The target is the bacterial iron-sulfur cluster insertion protein ErpA: MQLPPIVTPRAYERLSEIGAAEDGKALRVAVEGGGCSGFQYEIKLDEPAGDDLVLEESGEKVVVDPVSLPFLAGATIDFSDELIGARFTIDNPNASSSCGCGTSFSM

The starting binder is an antibody Fv: VH: QVQLVQSGSELKKPGASVKVSCKASEYNFTDYFMNWVKQAPGQGFEWMGWIRPKVGKLTYAQGFTGRFVFSLDTSVSTAYLQISSLKAEDTATYYCANLYRDEQQYWGQGTTVTVSS VL: DVVMTQTPPSLPVNPGEPASISCRSSQSPLDSDIIVERHWYLQKPGQSPQLLIYKGSNRASGVPDRFSGSGSGTDFTLKISWVEAEDVGVYFCSQRLGRLRTFGGGTKLEIK

Co-folded model of the target and the binder:
Amino acid sequence: MQLPPIVTPRAYERLSEIGAAEDGKALRVAVEGGGCSGFQYEIKLDEPAGDDLVLEESGEKVVVDPVSLPFLAGATIDFSDELIGARFTIDNPNASSSCGCGTSFSM
Amino acid sequence: QVQLVQSGSELKKPGASVKVSCKASEYNFTDYFMNWVKQAPGQGFEWMGWIRPKVGKLTYAQGFTGRFVFSLDTSVSTAYLQISSLKAEDTATYYCANLYRDEQQYWGQGTTVTVSS
Amino acid sequence: DVVMTQTPPSLPVNPGEPASISCRSSQSPLDSDIIVERHWYLQKPGQSPQLLIYKGSNRASGVPDRFSGSGSGTDFTLKISWVEAEDVGVYFCSQRLGRLRTFGGGTKLEIK
């Protein structure tokens, strides 16, 4: 079993503010090849799939597919409340470098 | 198909309490949010908030954070709206509604609460 | 909080004529994450609301194609390309902004 990502209380509260669970949606965090540093995150609202890791608090869910999970072991998924650029963020201990925007990284 | 059946209309005095029930006929009651909506006579709708049956979490709209309490009995697939310290302005028809997604929206028949001295 | 302004409040129409009902929301979300959905309902006398249009332009099952919804930004519109006697009732717009919902004040459609 791999160490799951950690989702902060603020990230779950943001999903409630968005209205995600009401539509049967979760926050999908995935890792794709490509980007400026060799890997990139994909963060979107999506319905859970049967083989997803499901992280849940107070009815809100974050999901990670089995292929992405090793890249996100022990990562922290949070939400930044900046007045400009409010967004979900990922603090990933598996990354050796990242783009300034936080959407790409290298191993 | 979801069907929401509400308790009968009530006549109350100011200061009393009322508890409106809303029974769902669908097996997956806990998969849907239960919304409450107020319609004063001759007026539009005011969304009062919702309760999440699966976890019991509540959201009350502003203006409904005091005398209004949502609750559930999942063993009989029933949601409740309790209004305490009734005022004349609480005279309205109250609807329970499942406003899940897309065209999957179901409304109870409404329960009229009349508050008169 | 969000204010929904619905116009007109009353709409007398001859059978066969078109009708148009407008709603304006006082807010549009500043960030792209918050779900925004807009709906139209018909409440016939003595009945619960019935969904006509969901997510701006999608007709609910059983709704005739003479009903259409459109809009952009904070403004959205319900159109009936020709009114029939069965269309009598009060029409309500609504907006979902994330977990929050707001309704317009209603438009009473009547046959002249």
């Amino acid at each position: 079993m791999q160490l799951p990502p950690i989702v902060t209380p603020r990230a779950y509260e943001r999903l409630s503010e968005i209205g995600a669970a009401e539509d049967g949606k979760a926050l999908r965090v995935a890792v794709e090849g490509g980007g400026c540093s060799g890997f990139q995150y994909e963060i979107k609202l999506d319905e859970p799939a049967g083989d997803d890791l499901v992280l849940e608090e107070s009815g809100e869910k974050v999901v990670v597919d089995p292929v992405s999970l090793p890249f996100l072991a022990g990562a922290t998924i949070d939400f930044s409340d900046e007045l400009i650029g409010a967004r979900f963020t990922i603090d990933n201990p598996n990354a050796s470098s990242s783009c300034g925007c936080g959407t790409s990284f290298s191993m | 198909q979801v069907q929401l059946v509400q308790s009968g209309s009530e006549l109350k005095k100011p200061g009393a309490s009322v508890k409106v029930s809303c029974k769902a006929s669908e097996y997956n009651f806990t998969d849907y949010f239960m919304n409450w909506v107020k319609q004063a006579p001759g007026q539009g709708f005011e969304w009062m908030g919702w309760i999440r049956p699966k976890v019991g979490k509540l959201t009350y709209a502003q203006g409904f954070t005091g005398r209004f309490v949502f609750s559930l009995d999942t063993s009989v697939s029933t949601a409740y709206l309790q209004i305490s310290s009734l005022k004349a302005e609480d005279t309205a028809t109250y609807y329970c509604a499942n406003l899940y997604r897309d065209e999957q929206q179901y409304w109870g028949q409404g329960t009229t609460v009349t508050v008169s001295s | 909080d969000v204010v929904m302004t619905q116009t007109p409040p009353s709409l007398p129409v001859n059978p066969g004529e078109p009708a148009s009902i407008s709603c304006r929301s006082s807010q549009s979300p500043l960030d792209s994450d918050i779900i925004v959905e807009r709906h139209w309902y018909l409440q016939k006398p003595g009945q619960s609301p019935q969904l006509l249009i969901y997510k701006g332009s999608n007709r609910a099952s059983g709704v005739p194609d003479r009903f259409s919804g459109s809009g952009s930004g904070t403004d959205f519109t319900l159109k009936i390309s020709w009114v029939e006697a069965e269309d009598v009732g009060v029409y309500f717009c609504s907006q979902r902004l994330g977990r929050l919902r707001t309704f317009g004040g209603g438009t009473k459609l009547e046959i002249k």

Binder residues are marked HC (heavy chain) or LC (light chain) and numbered sequentially along each chain, not by an antibody scheme. Unmarked residues belong to ErpA. Every structure and binding verdict here comes from computation, and none from experiment.

The site centres on an acidic, largely helical stretch from Glu13 to Asp23. At the start, LC CDR3 meets its carboxylates with three arginines, while LC CDR1 lies against Arg14, Ile18 and Leu45. The heavy chain touches Ala21, Glu22, Asp23 and the loop at Ser58 and Gly59.

## Design 1

HC F33Y + LC R99S is a far poorer predicted binder than the start, and has no reliable pose. HC Phe33 originally rests on Ala21 and Glu22, while LC Arg99 forms a salt bridge with Glu13, hydrogen-bonds to Ser16 and lies against Glu17. Serine lacks that charge and reach, though the new tyrosine hydroxyl may also matter.

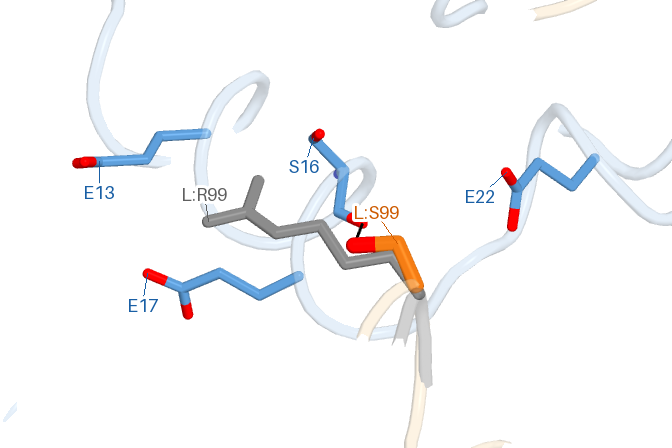
LC R99S near Glu13, Ser16 and Glu17, with the old side chain gray, the new one orange and target residues blue. Each close-up shows one of several predicted models, with close polar atoms joined by dashes; the text counts only contacts that most of the models share.

## Design 2

HC R52K + LC D33H gives a poorer predicted binder. HC Arg52 hydrogen-bonds to the Gly59 backbone, which the shorter lysine may struggle to do, and LC Asp33 touches Ile18. The model settles on no clear arrangement, so either edit could be responsible.

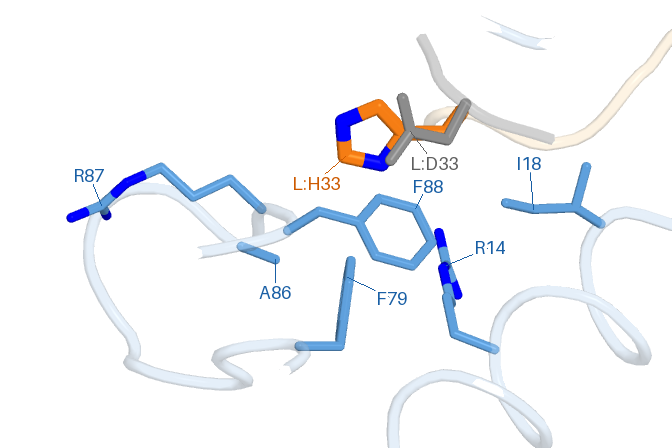
LC D33H near Arg14, Ile18 and Phe88.

## Design 3

With HC Y100N + LC G98M, the Fv is again a poorer predicted binder, and its placement is uncertain. Asparagine removes the ring that HC Tyr100 lays against Glu22. Methionine adds bulk where LC Gly98 only grazes Glu17, Ile18, Gly19 and Glu22, and may crowd them.

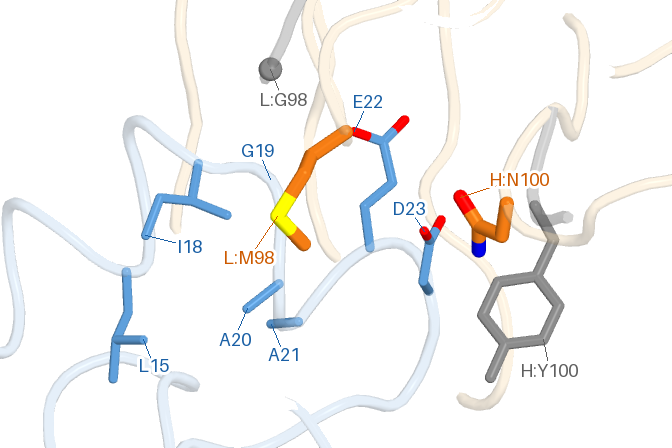
LC G98M and HC Y100N on the earlier pose, near Ile18, Gly19 and Glu22.

## Design 4

LC D33Y + LC R96Y makes a far poorer predicted binder, with no dependable docking. Besides changing the Ile18 contact at LC 33, it removes LC Arg96, which pairs with Glu22 and Asp23 and hydrogen-bonds to the Gly19 backbone. A neutral ring plausibly leaves those acids short of a partner.

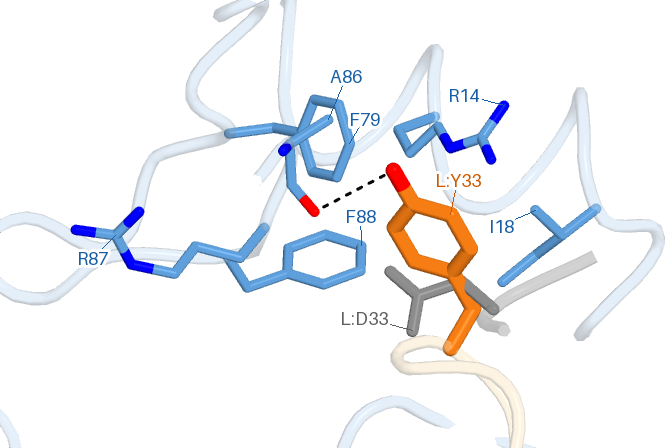
LC D33Y near Arg14, Ile18 and Phe88.

## Design 5

The pair LC D33E + LC G98Q is a far poorer predicted binder. Glutamate lengthens the acid beside Ile18, and glutamine puts a side chain where glycine lies close to the helix. No trustworthy complex emerges to show which matters more.

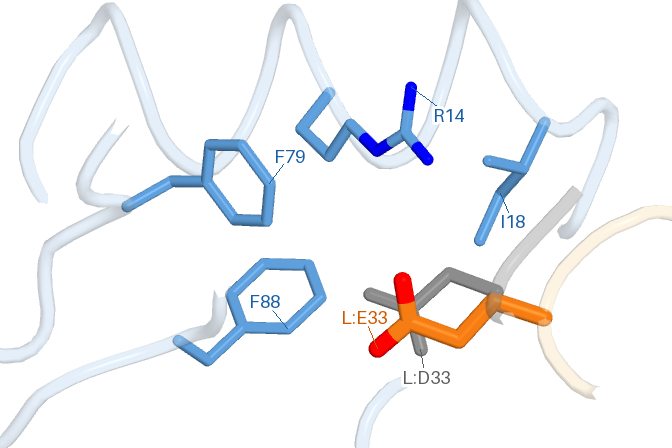
LC D33E near Arg14, Ile18 and Phe88.

## Design 6

HC Y100D + LC R96T yields a poorer predicted binder whose pose is unresolved. Aspartate replaces a ring on Glu22 with a like charge, while threonine gives up the salt bridges to Glu22 and Asp23. Both edits probably suit this acidic patch badly.

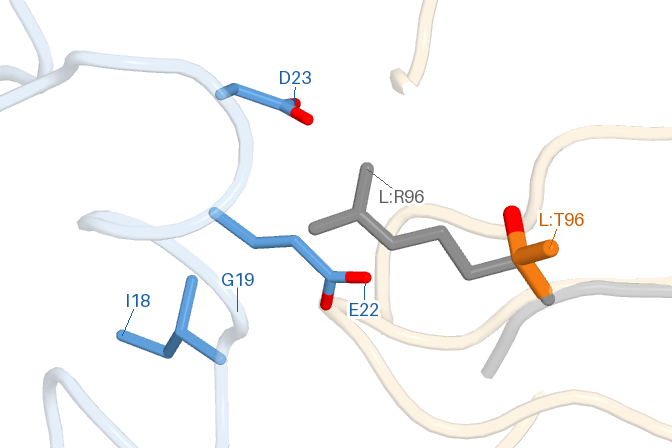
LC R96T on the earlier pose, near Gly19, Glu22 and Asp23.

## Design 7

Combining HC F33Q + LC G98R produces a far poorer predicted binder that cannot be placed confidently. Glutamine removes the aromatic surface on Ala21 and Glu22. Arginine offers a charge that suits nearby acids, but may need more room than LC 98 has.

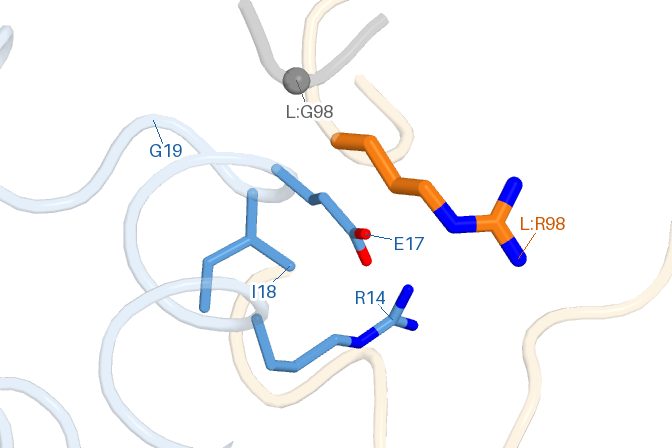
LC G98R near Arg14, Glu17, Ile18 and Gly19.

## Design 8

LC R99Y alone is a far poorer predicted binder, again without a credible pose. Tyrosine can pack and hydrogen-bond, but cannot form the salt bridge to Glu13. Together with design 1, this suggests that LC 99 needs arginine's long, positive side chain.

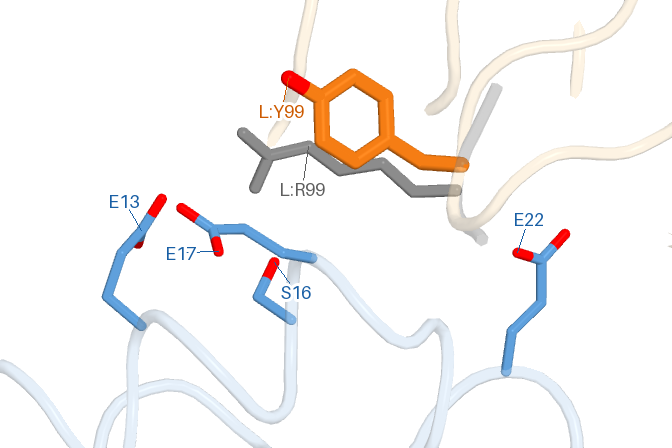
LC R99Y on the earlier pose, near Glu13, Ser16 and Glu17.

## Design 9

LC I35L + LC R101K is a far poorer predicted binder, with uncertain docking. LC Ile35 sits against Ile18 and Leu45 and shares a backbone hydrogen bond with Ile18, while LC Arg101 pairs with Glu22. Both edits keep the chemical class, so shape or reach probably matters in at least one.

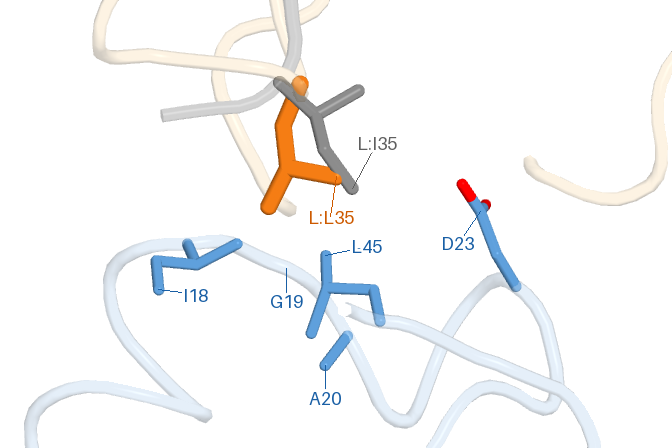
LC I35L on the earlier pose, near Ile18, Asp23 and Leu45.

## Design 10

LC I34Y is a better predicted binder. Isoleucine packs only against Arg14, whereas tyrosine hydrogen-bonds to it and extends over Glu17 and Ile18. LC Ile35 also gains contact with Gly19. A ring with a polar tip seems to suit this partly charged surface, and the edit is carried forward in the best design so far.

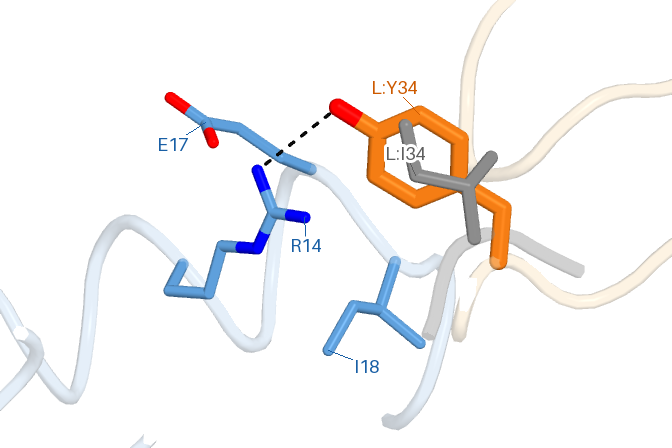
LC I34Y near Arg14, Glu17 and Ile18.

## Design 11

Adding LC G98Y + LC R99N gives a far poorer predicted binder than design 10, and no convincing pose. Asparagine forfeits the Glu13 salt bridge, while tyrosine puts a large ring where glycine skims the helix. Either could disrupt the loop's fit.

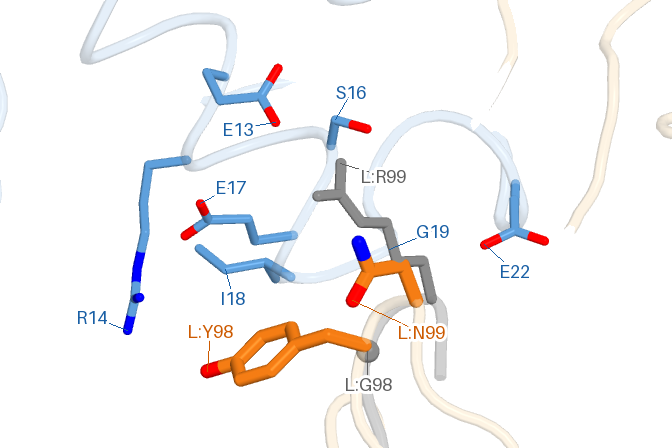
LC R99N and LC G98Y on the earlier pose, near Glu13, Glu17 and Gly19.

## Design 12

HC E103G + LC D33M makes a better predicted binder than design 10, and both edits are kept. In that design, LC Asp33 touches Ile18 and pairs with Arg14. Methionine gives up the salt bridge but reaches Ile18, Lys44, Leu45 and Phe88, a mostly nonpolar patch suited to a flexible hydrophobic chain.

HC 103 has no lasting target contact before or after, though HC Arg101 gains a salt bridge with Asp23. Removing a negative charge may help indirectly, so the credit cannot be divided.

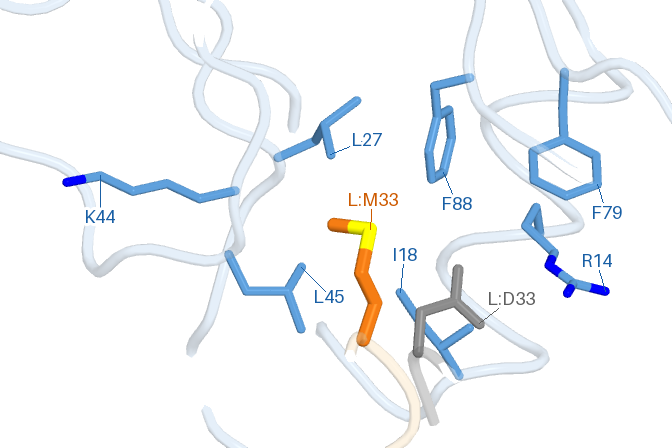
LC D33M near Ile18, Lys44, Leu45 and Phe88.

## Design 13

Against design 12, LC Y34W + LC R96K is a far poorer predicted binder. Tryptophan lies on Glu17 and Ile18 but loses tyrosine's contacts with Arg14. Lysine keeps the salt bridges to Glu22 and Asp23 but drops the hydrogen bond to Gly19. Elsewhere, LC Ile35 gains Leu45 and HC Arg101 loses its Asp23 salt bridge. Charge alone may not suffice at LC 96, though the tryptophan could share the cost.

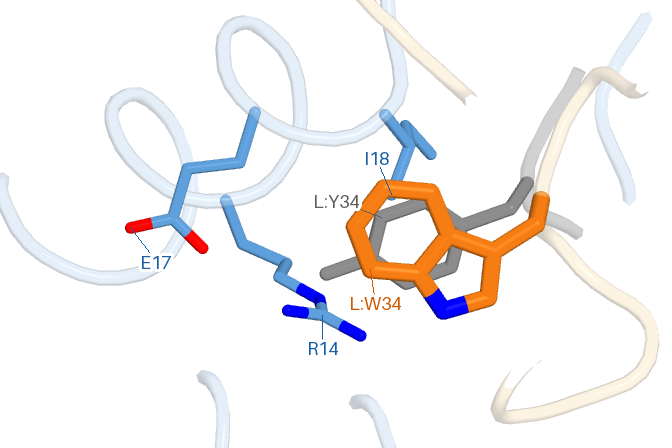
LC Y34W near Arg14, Glu17 and Ile18.

## Design 14

LC Y34I + LC E37H is a better predicted binder than design 12 and becomes the best design so far. The restored isoleucine only brushes Arg14 and Ile18, giving up tyrosine's hydrogen bond. LC Glu37 had held a negative charge close to Asp23, whereas histidine packs against that residue and hydrogen-bonds to it.

HC Trp50 gains a hydrogen bond to Glu22, LC Ile35 trades Gly19 for Ile18 and Leu45, and HC Arg101 loses its Asp23 salt bridge. Relief of repulsion is the likeliest explanation for the gain, although histidine is never tested alone.

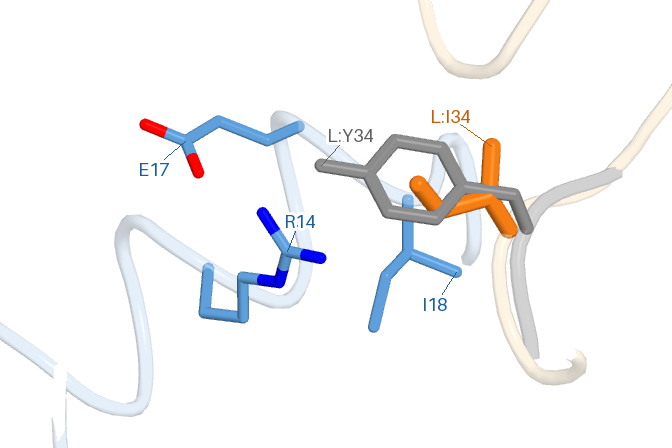
LC Y34I near Arg14, Glu17 and Ile18.

## Design 15

On its own, LC G98R turns design 14 into a far poorer predicted binder with no reliable pose. Glycine's contacts with Glu17 through Gly19 and Glu22 are faint, yet replacing it is costly. The loop probably needs its small size or backbone freedom, which would fit every earlier edit here.

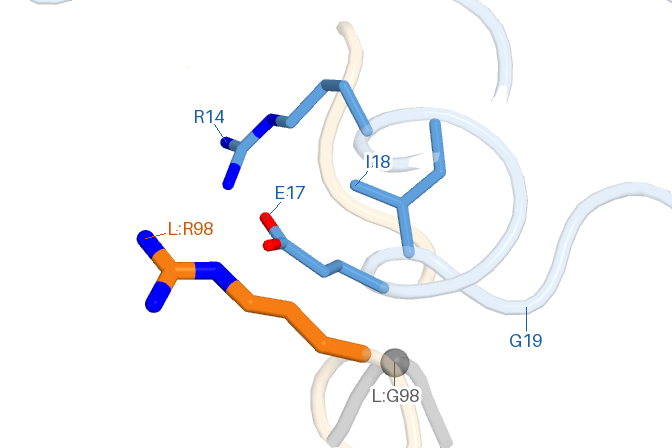
LC G98R near Arg14, Glu17, Ile18 and Gly19.

## Design 16

LC M33F + LC G98K also gives a far poorer predicted binder, with its docking in doubt. Phenylalanine stiffens the side chain lying on Lys44, Leu45 and Phe88. Since lysine replaces the sensitive glycine at the same time, the ring's own effect is unknown.

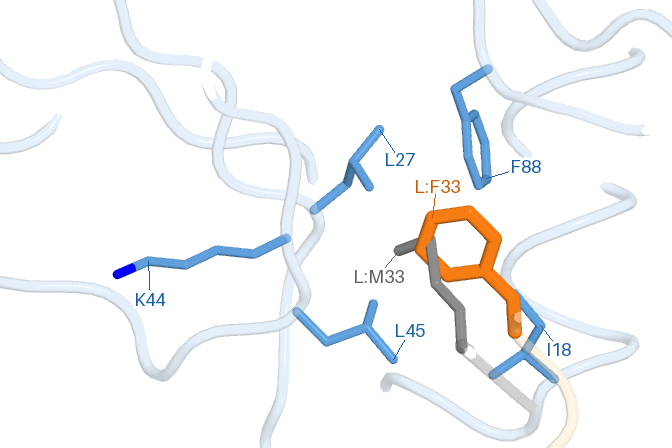
LC M33F near Lys44, Leu45 and Phe88.

## Design 17

LC M33Y is a poorer predicted binder than design 14. Tyrosine keeps Phe88, touches Ile18 and Ile43, and hydrogen-bonds to the Ile43 backbone, but loses methionine's packing on Lys44 and Leu45. Fitting this patch appears to count for more than adding a hydrogen bond.

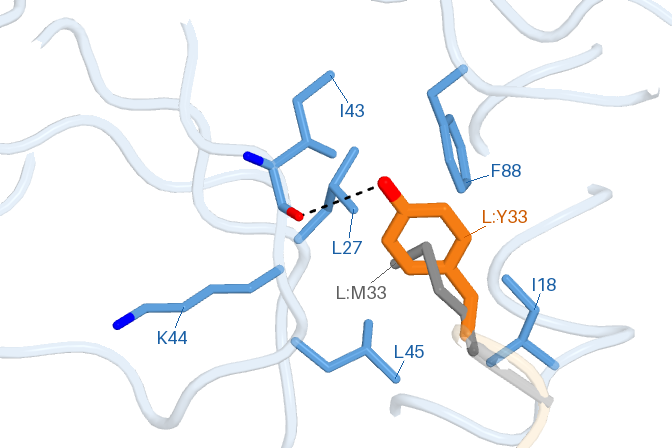
LC M33Y near Ile43, Lys44, Leu45 and Phe88.

## What ErpA asks of a binder

Design 14 is the best overall, a far better predicted binder than the start, with a confidently modelled interface. It carries HC E103G + LC D33M + LC E37H, with LC 34 back at isoleucine.

Its sequence is: VH: QVQLVQSGSELKKPGASVKVSCKASEYNFTDYFMNWVKQAPGQGFEWMGWIRPKVGKLTYAQGFTGRFVFSLDTSVSTAYLQISSLKAEDTATYYCANLYRDGQQYWGQGTTVTVSS VL: DVVMTQTPPSLPVNPGEPASISCRSSQSPLDSMIIVHRHWYLQKPGQSPQLLIYKGSNRASGVPDRFSGSGSGTDFTLKISWVEAEDVGVYFCSQRLGRLRTFGGGTKLEIK

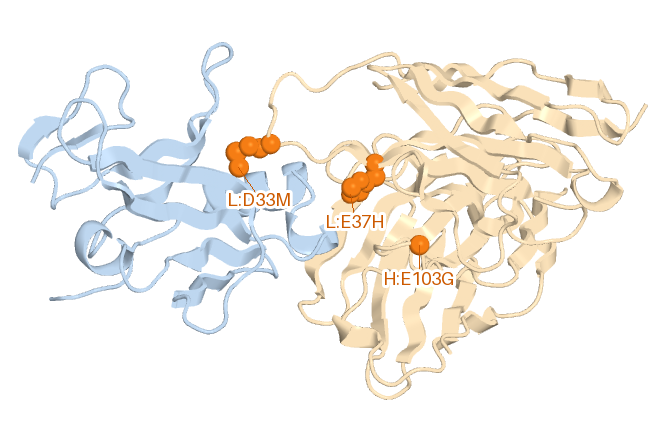
The whole final complex, with ErpA pale blue, the binder pale orange and side chains that differ from the start as orange spheres.

The predictions favor arginines facing the acidic stretch: LC Arg99 at Glu13, LC Arg96 at Asp23 and the Gly19 backbone, and LC Arg101 at Glu22. The evidence is firmest for LC Arg99, which is edited alone. Beside them, LC 98 is best left as glycine.

In LC CDR1, they favor flexible, hydrophobic methionine at LC 33 against Lys44, Leu45 and Phe88, and a hydrogen-bonding histidine at LC 37 beside Asp23. LC 34 accepts isoleucine or tyrosine. LC Ile35 on Ile18 and Leu45, HC Phe33 and HC Tyr100 on Glu22, and HC Arg52 on Gly59 look worth keeping, though each is changed only in a pair.

The predictions argue against acids next to Glu22 or Asp23, bulk at LC 98, tyrosine in place of LC Met33, and assuming that lysine can stand in for arginine.